Designing a minibinder against a DUF2849 protein

The target is a DUF2849 domain-containing protein from Alphaproteobacteria, possibly one domain of a longer chain. Its binding site combines a partly hydrophobic loop, neighboring strands and an arginine-bearing helix.

Target sequence: MAQKLTANRLVDGIVLYWKGEGWIENFAEADLFEDETVAKAALEAARASVARNEVVNPYFVELKGEQPLKEREIIRAAGPSVRPDLGKQAEG

Starting binder, 77 residues: QFFSKETIIEMHKSLEQGGEEGLLSKKEMMKALKKYFPGLSKKEIKEIVSLALKASGEDEIKFAELIRYLYEWKKNQ

Predicted structure:
């Protein structure tokens, strides 16, 4: 099953995805992993990134087609916003 | 930046002392925010924690999710 590698940037929690030798924010452009050996190497690099306090909680997201399999991961990939519909909550 | 990188790193190490990042309850999140960001009011802390819990749909969340919604909350101030 195809996967992408994700983590959160430590200092602001932004959702990141692995591409090349580093992290990007765009899910669609992130590297697709279908080879276990390549995926394992990427995870090892991600754990080194953890050790440098760059990111936390690296893990693989399984895909179905072009989207994450789990809805939680689809919402997470869509951006930092909690909800698309914020409503008209007045500030004080 | 509104939140110090050094403070967030220190907070992370404190909450994950000796191991992997664990799940934070509502009470733990509020306590941590008050300890590390004392400039936040009680109302602001409740808003941040409520935002994080609602967005996750969980009763507990990881440290990184708390920080993510702290920044999301700040951007909307």

At the start, binder helix 1 rests against target L10, V11, N53 and V56, while helix 4 meets a stretch including target N8, D12, G13 and R76. All structures and outcomes here come from a model that predicts structure, so real binding may differ. Each candidate edits the baseline, the best binder so far, and is compared with it.

1. What does R68E do, when binder R68 in helix 4 touches target G13 and V15, hydrogen-bonds to the backbone of target R76 and G79, and lies near R76's positive charge? Prediction: The edit is computed to be unfavorable, with no reliable pose. The arginine's reach and hydrogen bonds probably outweigh any repulsion.

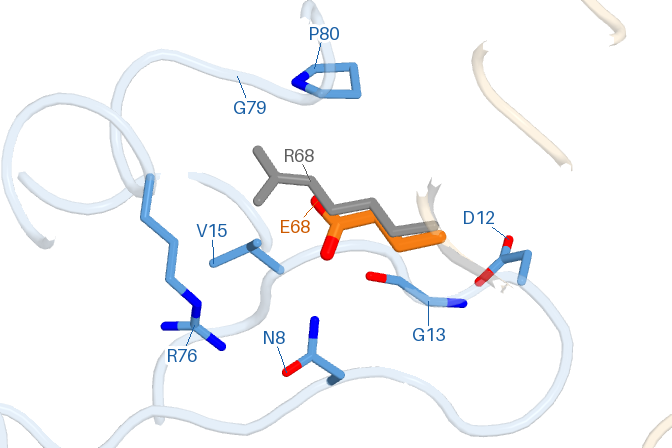
R68E laid onto the baseline pose, with the old side chain gray, the new one orange and target residues, including V15 and R76, blue. The close-ups each come from a single predicted structure, whose polar contacts are dashed; the discussion ignores those that don't recur across predictions.

2. What about A64L, I67K and K75A in helix 4, where A64 touches target N8, I67 touches target D12 and K75 has no lasting partner? Prediction: Predicted affinity falls, and the binder cannot be placed with confidence. Leucine may crowd target N8, though the edits cannot be separated.

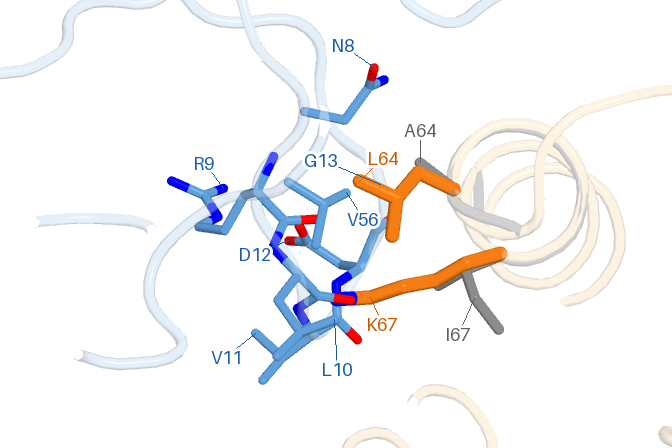
A64L and I67K laid onto the baseline pose near target N8 and D12.

3. Binder K5 in helix 1 touches target V11, while in helix 4, E65 forms a salt bridge with target R76 and Y71 covers target V11 and D12. What follows from K5V, E65N and Y71H? Prediction: Computed binding is about the same, and the baseline stays. V5 keeps target V11, H71 keeps only target D12, and N65 loses the bridge. The other edits may offset that loss.

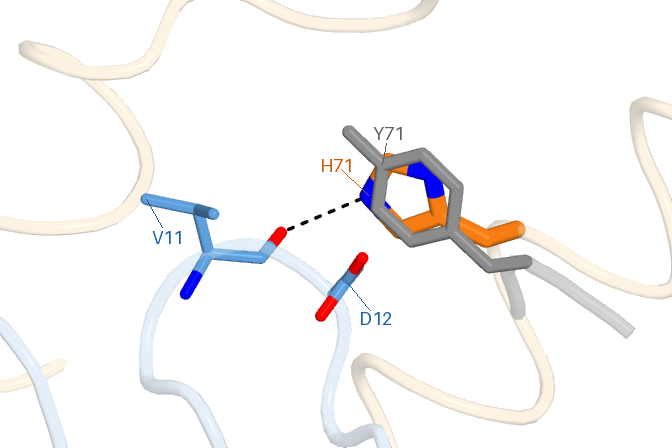
Y71H beside target V11 and D12.

4. How do A64Y, R68D and Y71H fare, replacing side chains that meet target N8, the G13 and R76 region, and V11 and D12, respectively? Prediction: They are predicted to impair binding. No dependable pose emerges. An acid again replaces R68, a likely cause, and bulk at 64 may add to it.

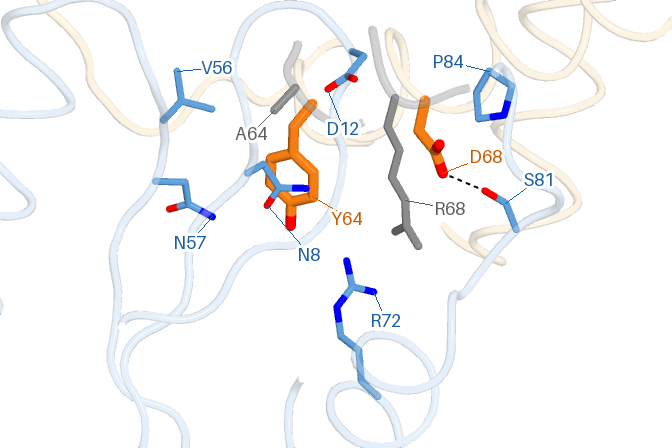
R68D and A64Y with target N8, D12 and N57.

5. Binder A55 in helix 3 touches target V82, and E65 pairs with target R76. What happens with A55I and E65D? Prediction: Predicted affinity holds level, so neither is kept. The pose shifts, bringing binder I55 and E72 against target P80. D65 retains the salt bridge and hydrogen-bonds to target N8, suggesting that a shorter acid can serve.

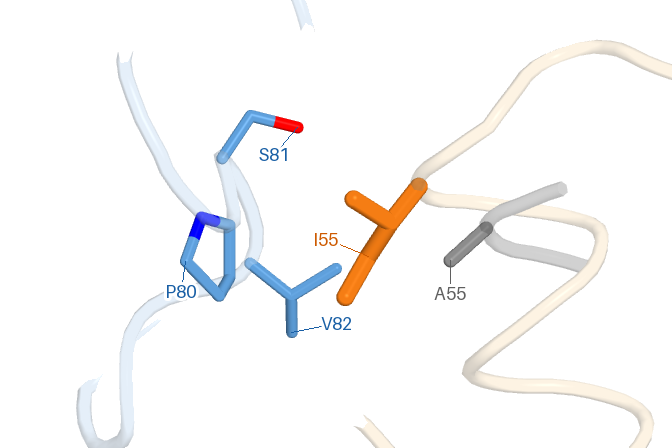
A55I near target P80, S81 and V82.

6. What of K5I, H12V and L51Y, where K5 touches target V11, H12 in helix 1 meets target L10 and V56, and L51 in helix 3 meets target V82? Prediction: The set is predicted to diminish binding. The pose is uncertain, so contacts cannot say which edit is responsible.

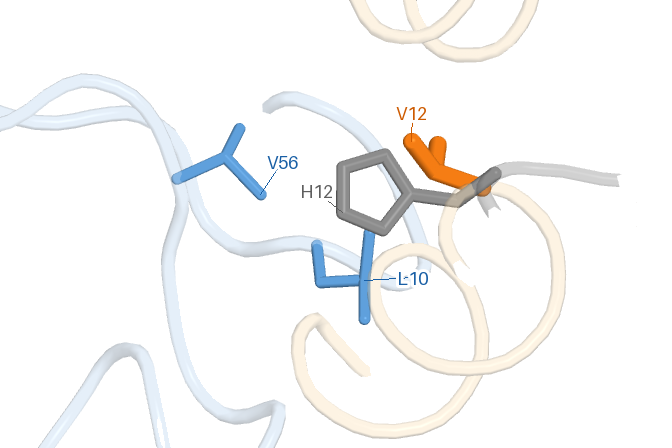
H12V laid onto the baseline pose beside target L10 and V56.

7. Binder I8 in helix 1 lies against target L10 and V11. What does moving its side-chain branch with I8L do? Prediction: It is predicted to improve binding and enters the baseline. L8 touches only target V11, and binder H12 loses target L10, but K5 gains target L10 and N53, including a hydrogen bond to the latter's backbone. Leucine may let the helix settle more comfortably.

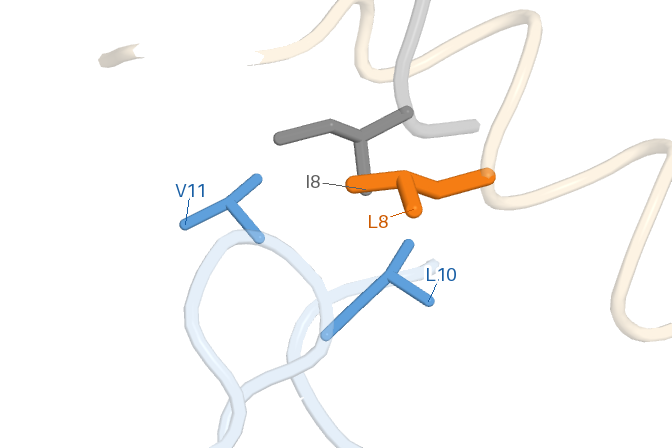
I8L beside target L10 and V11.

8. Binder K5 now meets target L10, V11 and N53, I67 touches target D12, and Y69 in helix 4 has no regular contact. How do K5Y, I67N and Y69D fare? Prediction: Predicted affinity falls sharply, leaving no trustworthy pose. Two polar replacements with low helix propensity might unsettle helix 4, but no edit is isolated.

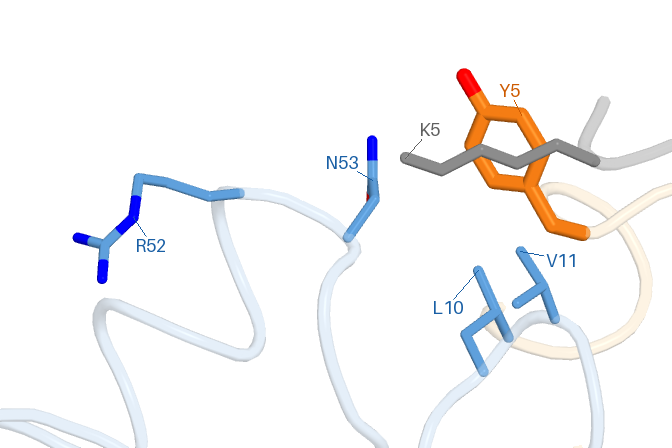
K5Y near target L10, V11 and N53.

9. What does E65N do alone, removing the charge that pairs with target R76? Prediction: It is predicted to impair binding. The salt bridge disappears, and N65 only grazes target N8. The charge appears useful here, and its loss may have been masked in candidate 3.

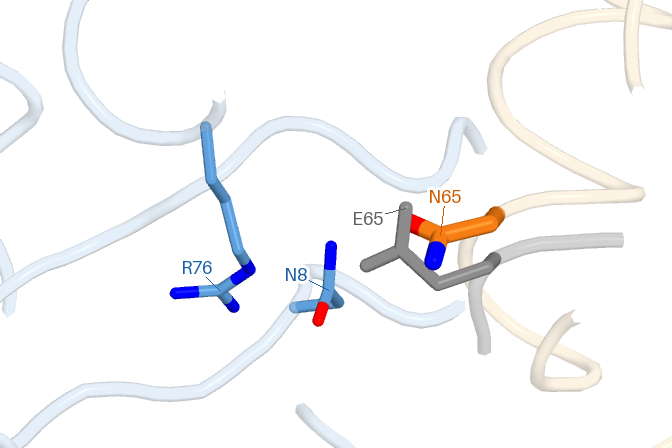
E65N with target N8 and R76.

10. Binder K5 contacts target L10, V11 and N53, loop residue K62 hydrogen-bonds to target N57, and Y71 rests on target D12. What comes of K5Y, K62I and Y71T? Prediction: Together they are predicted to boost binding greatly, and all join the baseline. Y5 lies on target L10 and V11, I62 meets target Y59 and R72, and T71 hydrogen-bonds to the backbone of target D12. Binder F63, E65 and I67 gain packing, while I9 loses target L10. A hydrophobic residue at 62 and a smaller one at 71 may seat helix 4 more closely, though the gain belongs to the set.

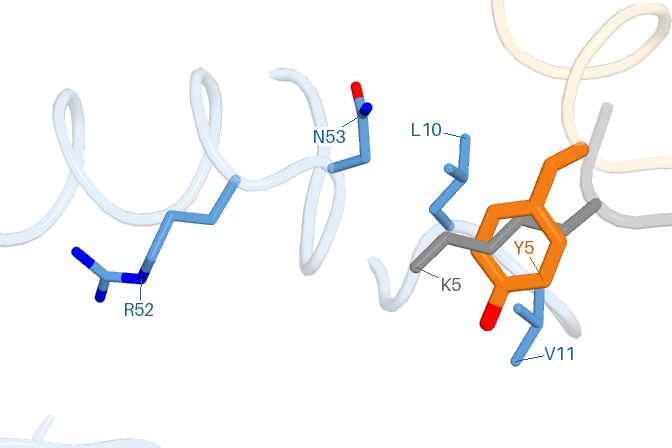
K5Y with target L10, V11, R52 and N53.

11. Binder H12 touches target V56, A55 brushes target I75, and A64 sits against target N8 and N57. What is the effect of H12F, A55H and A64T? Prediction: The combination is computed to be strongly unfavorable, without a settled pose. All three add bulk, so crowding is plausible.

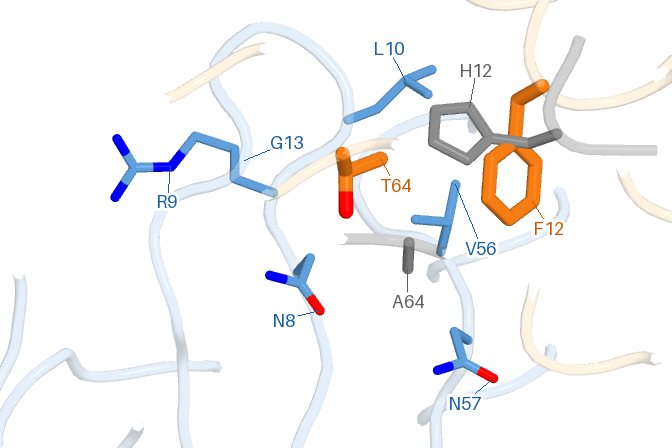
A64T and H12F near target N8, V56 and N57.

12. What about E58Y and I67T, when loop residue E58 forms a salt bridge with target R72 and I67 touches target D12 and G13? Prediction: Predicted affinity rises, and both edits carry forward. Y58 lies against target R72 and hydrogen-bonds to its backbone, while T67 keeps the isoleucine's partners. The backbone of binder E60 also bonds to target R72, and I9 regains target L10. The new arrangement around the arginine may more than repay the lost bridge, although neither edit is tested alone.

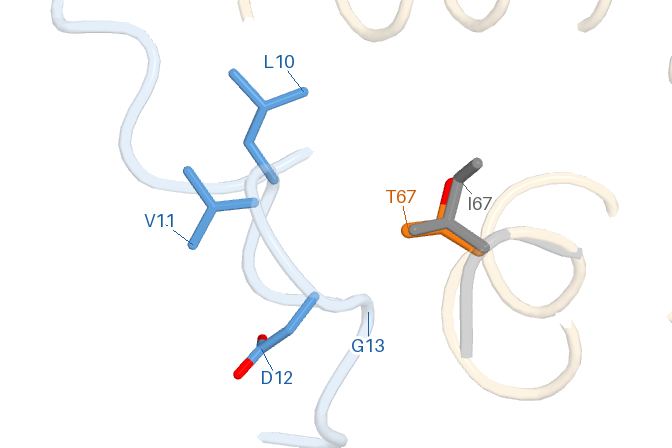
I67T beside target D12 and G13.

13. Binder Y5 now rests on target L10, V11 and N53. What happens when Y5K restores the lysine? Prediction: Modelled binding hardly changes, and the baseline keeps Y5. K5 still touches target L10 and V11, probably through its hydrocarbon stem. This suggests that candidate 10 owes more to its other edits.

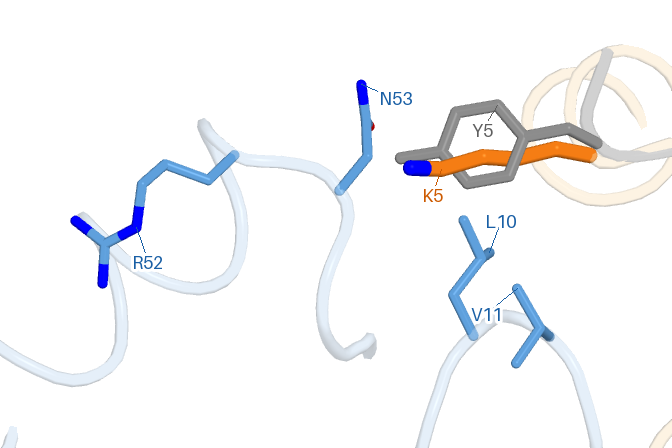
Y5K near target L10, V11 and N53.

14. How do H12F, T67R and N76Q fare, given that H12 touches target V56, T67 touches target D12 and G13, and binder N76 in helix 4 has no stable partner? Prediction: They are predicted to diminish binding severely. R67 adds hydrogen bonds to the backbone of target L10 and V11, but binder L8 loses both residues and F12 scarcely reaches target V56. The new bonds may come at the expense of helix 1 packing.

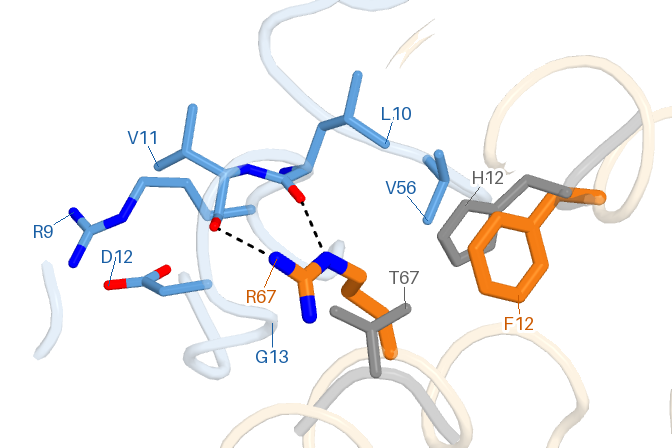
T67R and H12F with target L10, V11, D12 and V56.

15. Binder E65 hydrogen-bonds to target N8 and both packs and pairs with target R76. What does shortening it with E65D do? Prediction: The edit is computed to be roughly neutral and is not adopted. D65 preserves these contacts, and the backbone of binder A64 gains a hydrogen bond to target N8. Charge seems to matter more than length.

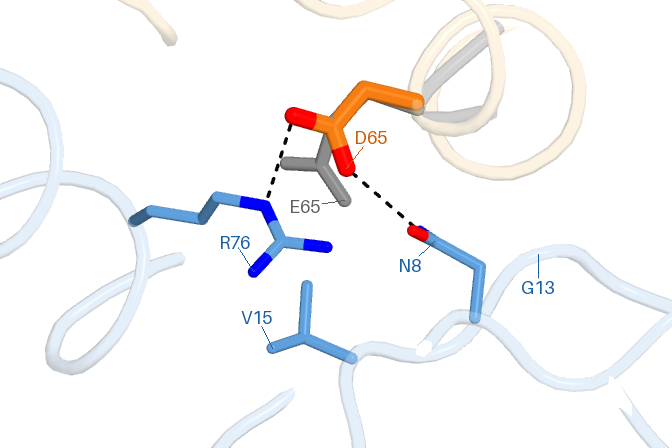
E65D beside target N8 and R76.

16. What follows from L51E and E65N, with L51 now lacking a steady contact and E65 engaging target N8 and R76? Prediction: Predicted affinity falls steeply, and no convincing pose appears. Losing the acid probably contributes, as in candidate 9, and L51E might disturb the binder's own helix packing.

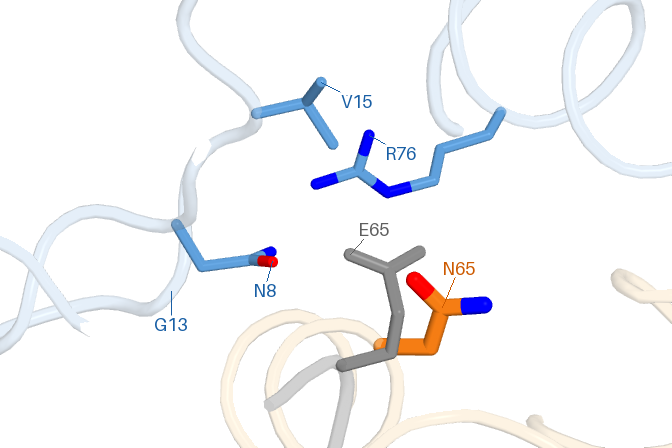
E65N laid onto the baseline pose near target N8 and R76.

17. Binder loop residue G57 has no persistent contact, Y58 holds target R72, and A64 meets target N8 and N57. What do G57S, Y58H and A64L do? Prediction: They are predicted to impair binding greatly, with the binder's placement unresolved. Crowding at 64 is again a suspect, as is the altered loop.

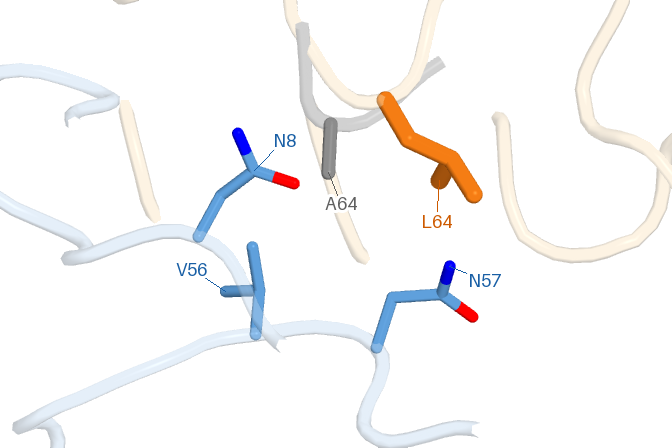
A64L with target N8, V56 and N57.

18. What about I48F, Y58D and A64V, where I48 in helix 3 has no regular target partner, Y58 lies on target R72, and A64 touches target N8 and N57? Prediction: This set is computed to be highly unfavorable and gives no reliable pose. Even valine may be too large at 64, though losing the ring at 58 or enlarging 48 could also matter.

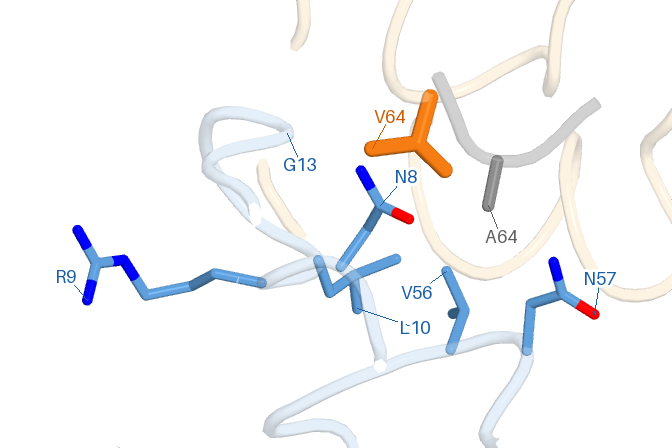
A64V near target N8, V56 and N57.

The best design overall is candidate 12, carrying K5Y, I8L, E58Y, K62I, I67T and Y71T. It is predicted to bind far better than the start, and its interface is modelled with confidence.

Final binder: QFFSYETLIEMHKSLEQGGEEGLLSKKEMMKALKKYFPGLSKKEIKEIVSLALKASGYDEIIFAELTRYLTEWKKNQ

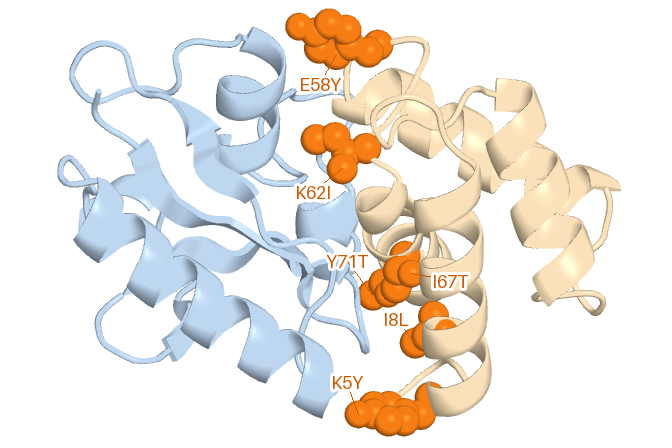
The final complex, with the target pale blue, the binder pale orange and side chains that differ from the start as orange spheres.

What, then, does this target want? In binder helix 4, the predictions favor alanine at 64 against target N8 and N57, either acid at 65 for target R76, and arginine at 68 over target G13 and V15. Threonines at 67 and 71 suit the loop around target D12, while tyrosine at 58 and isoleucine at 62 pack against target R72, although each arrives alongside other edits. In helix 1, the predictions favor leucine at 8 and tyrosine or lysine at 5 over target L10 and V11, with histidine kept at 12 beside target V56.

The clearest things to avoid, from single edits, are an acid at 68 and asparagine at 65. The predictions also disfavor every candidate that enlarges A64, replaces H12 or Y58, or puts lysine, arginine or asparagine at 67, but those warnings rest on combined edits.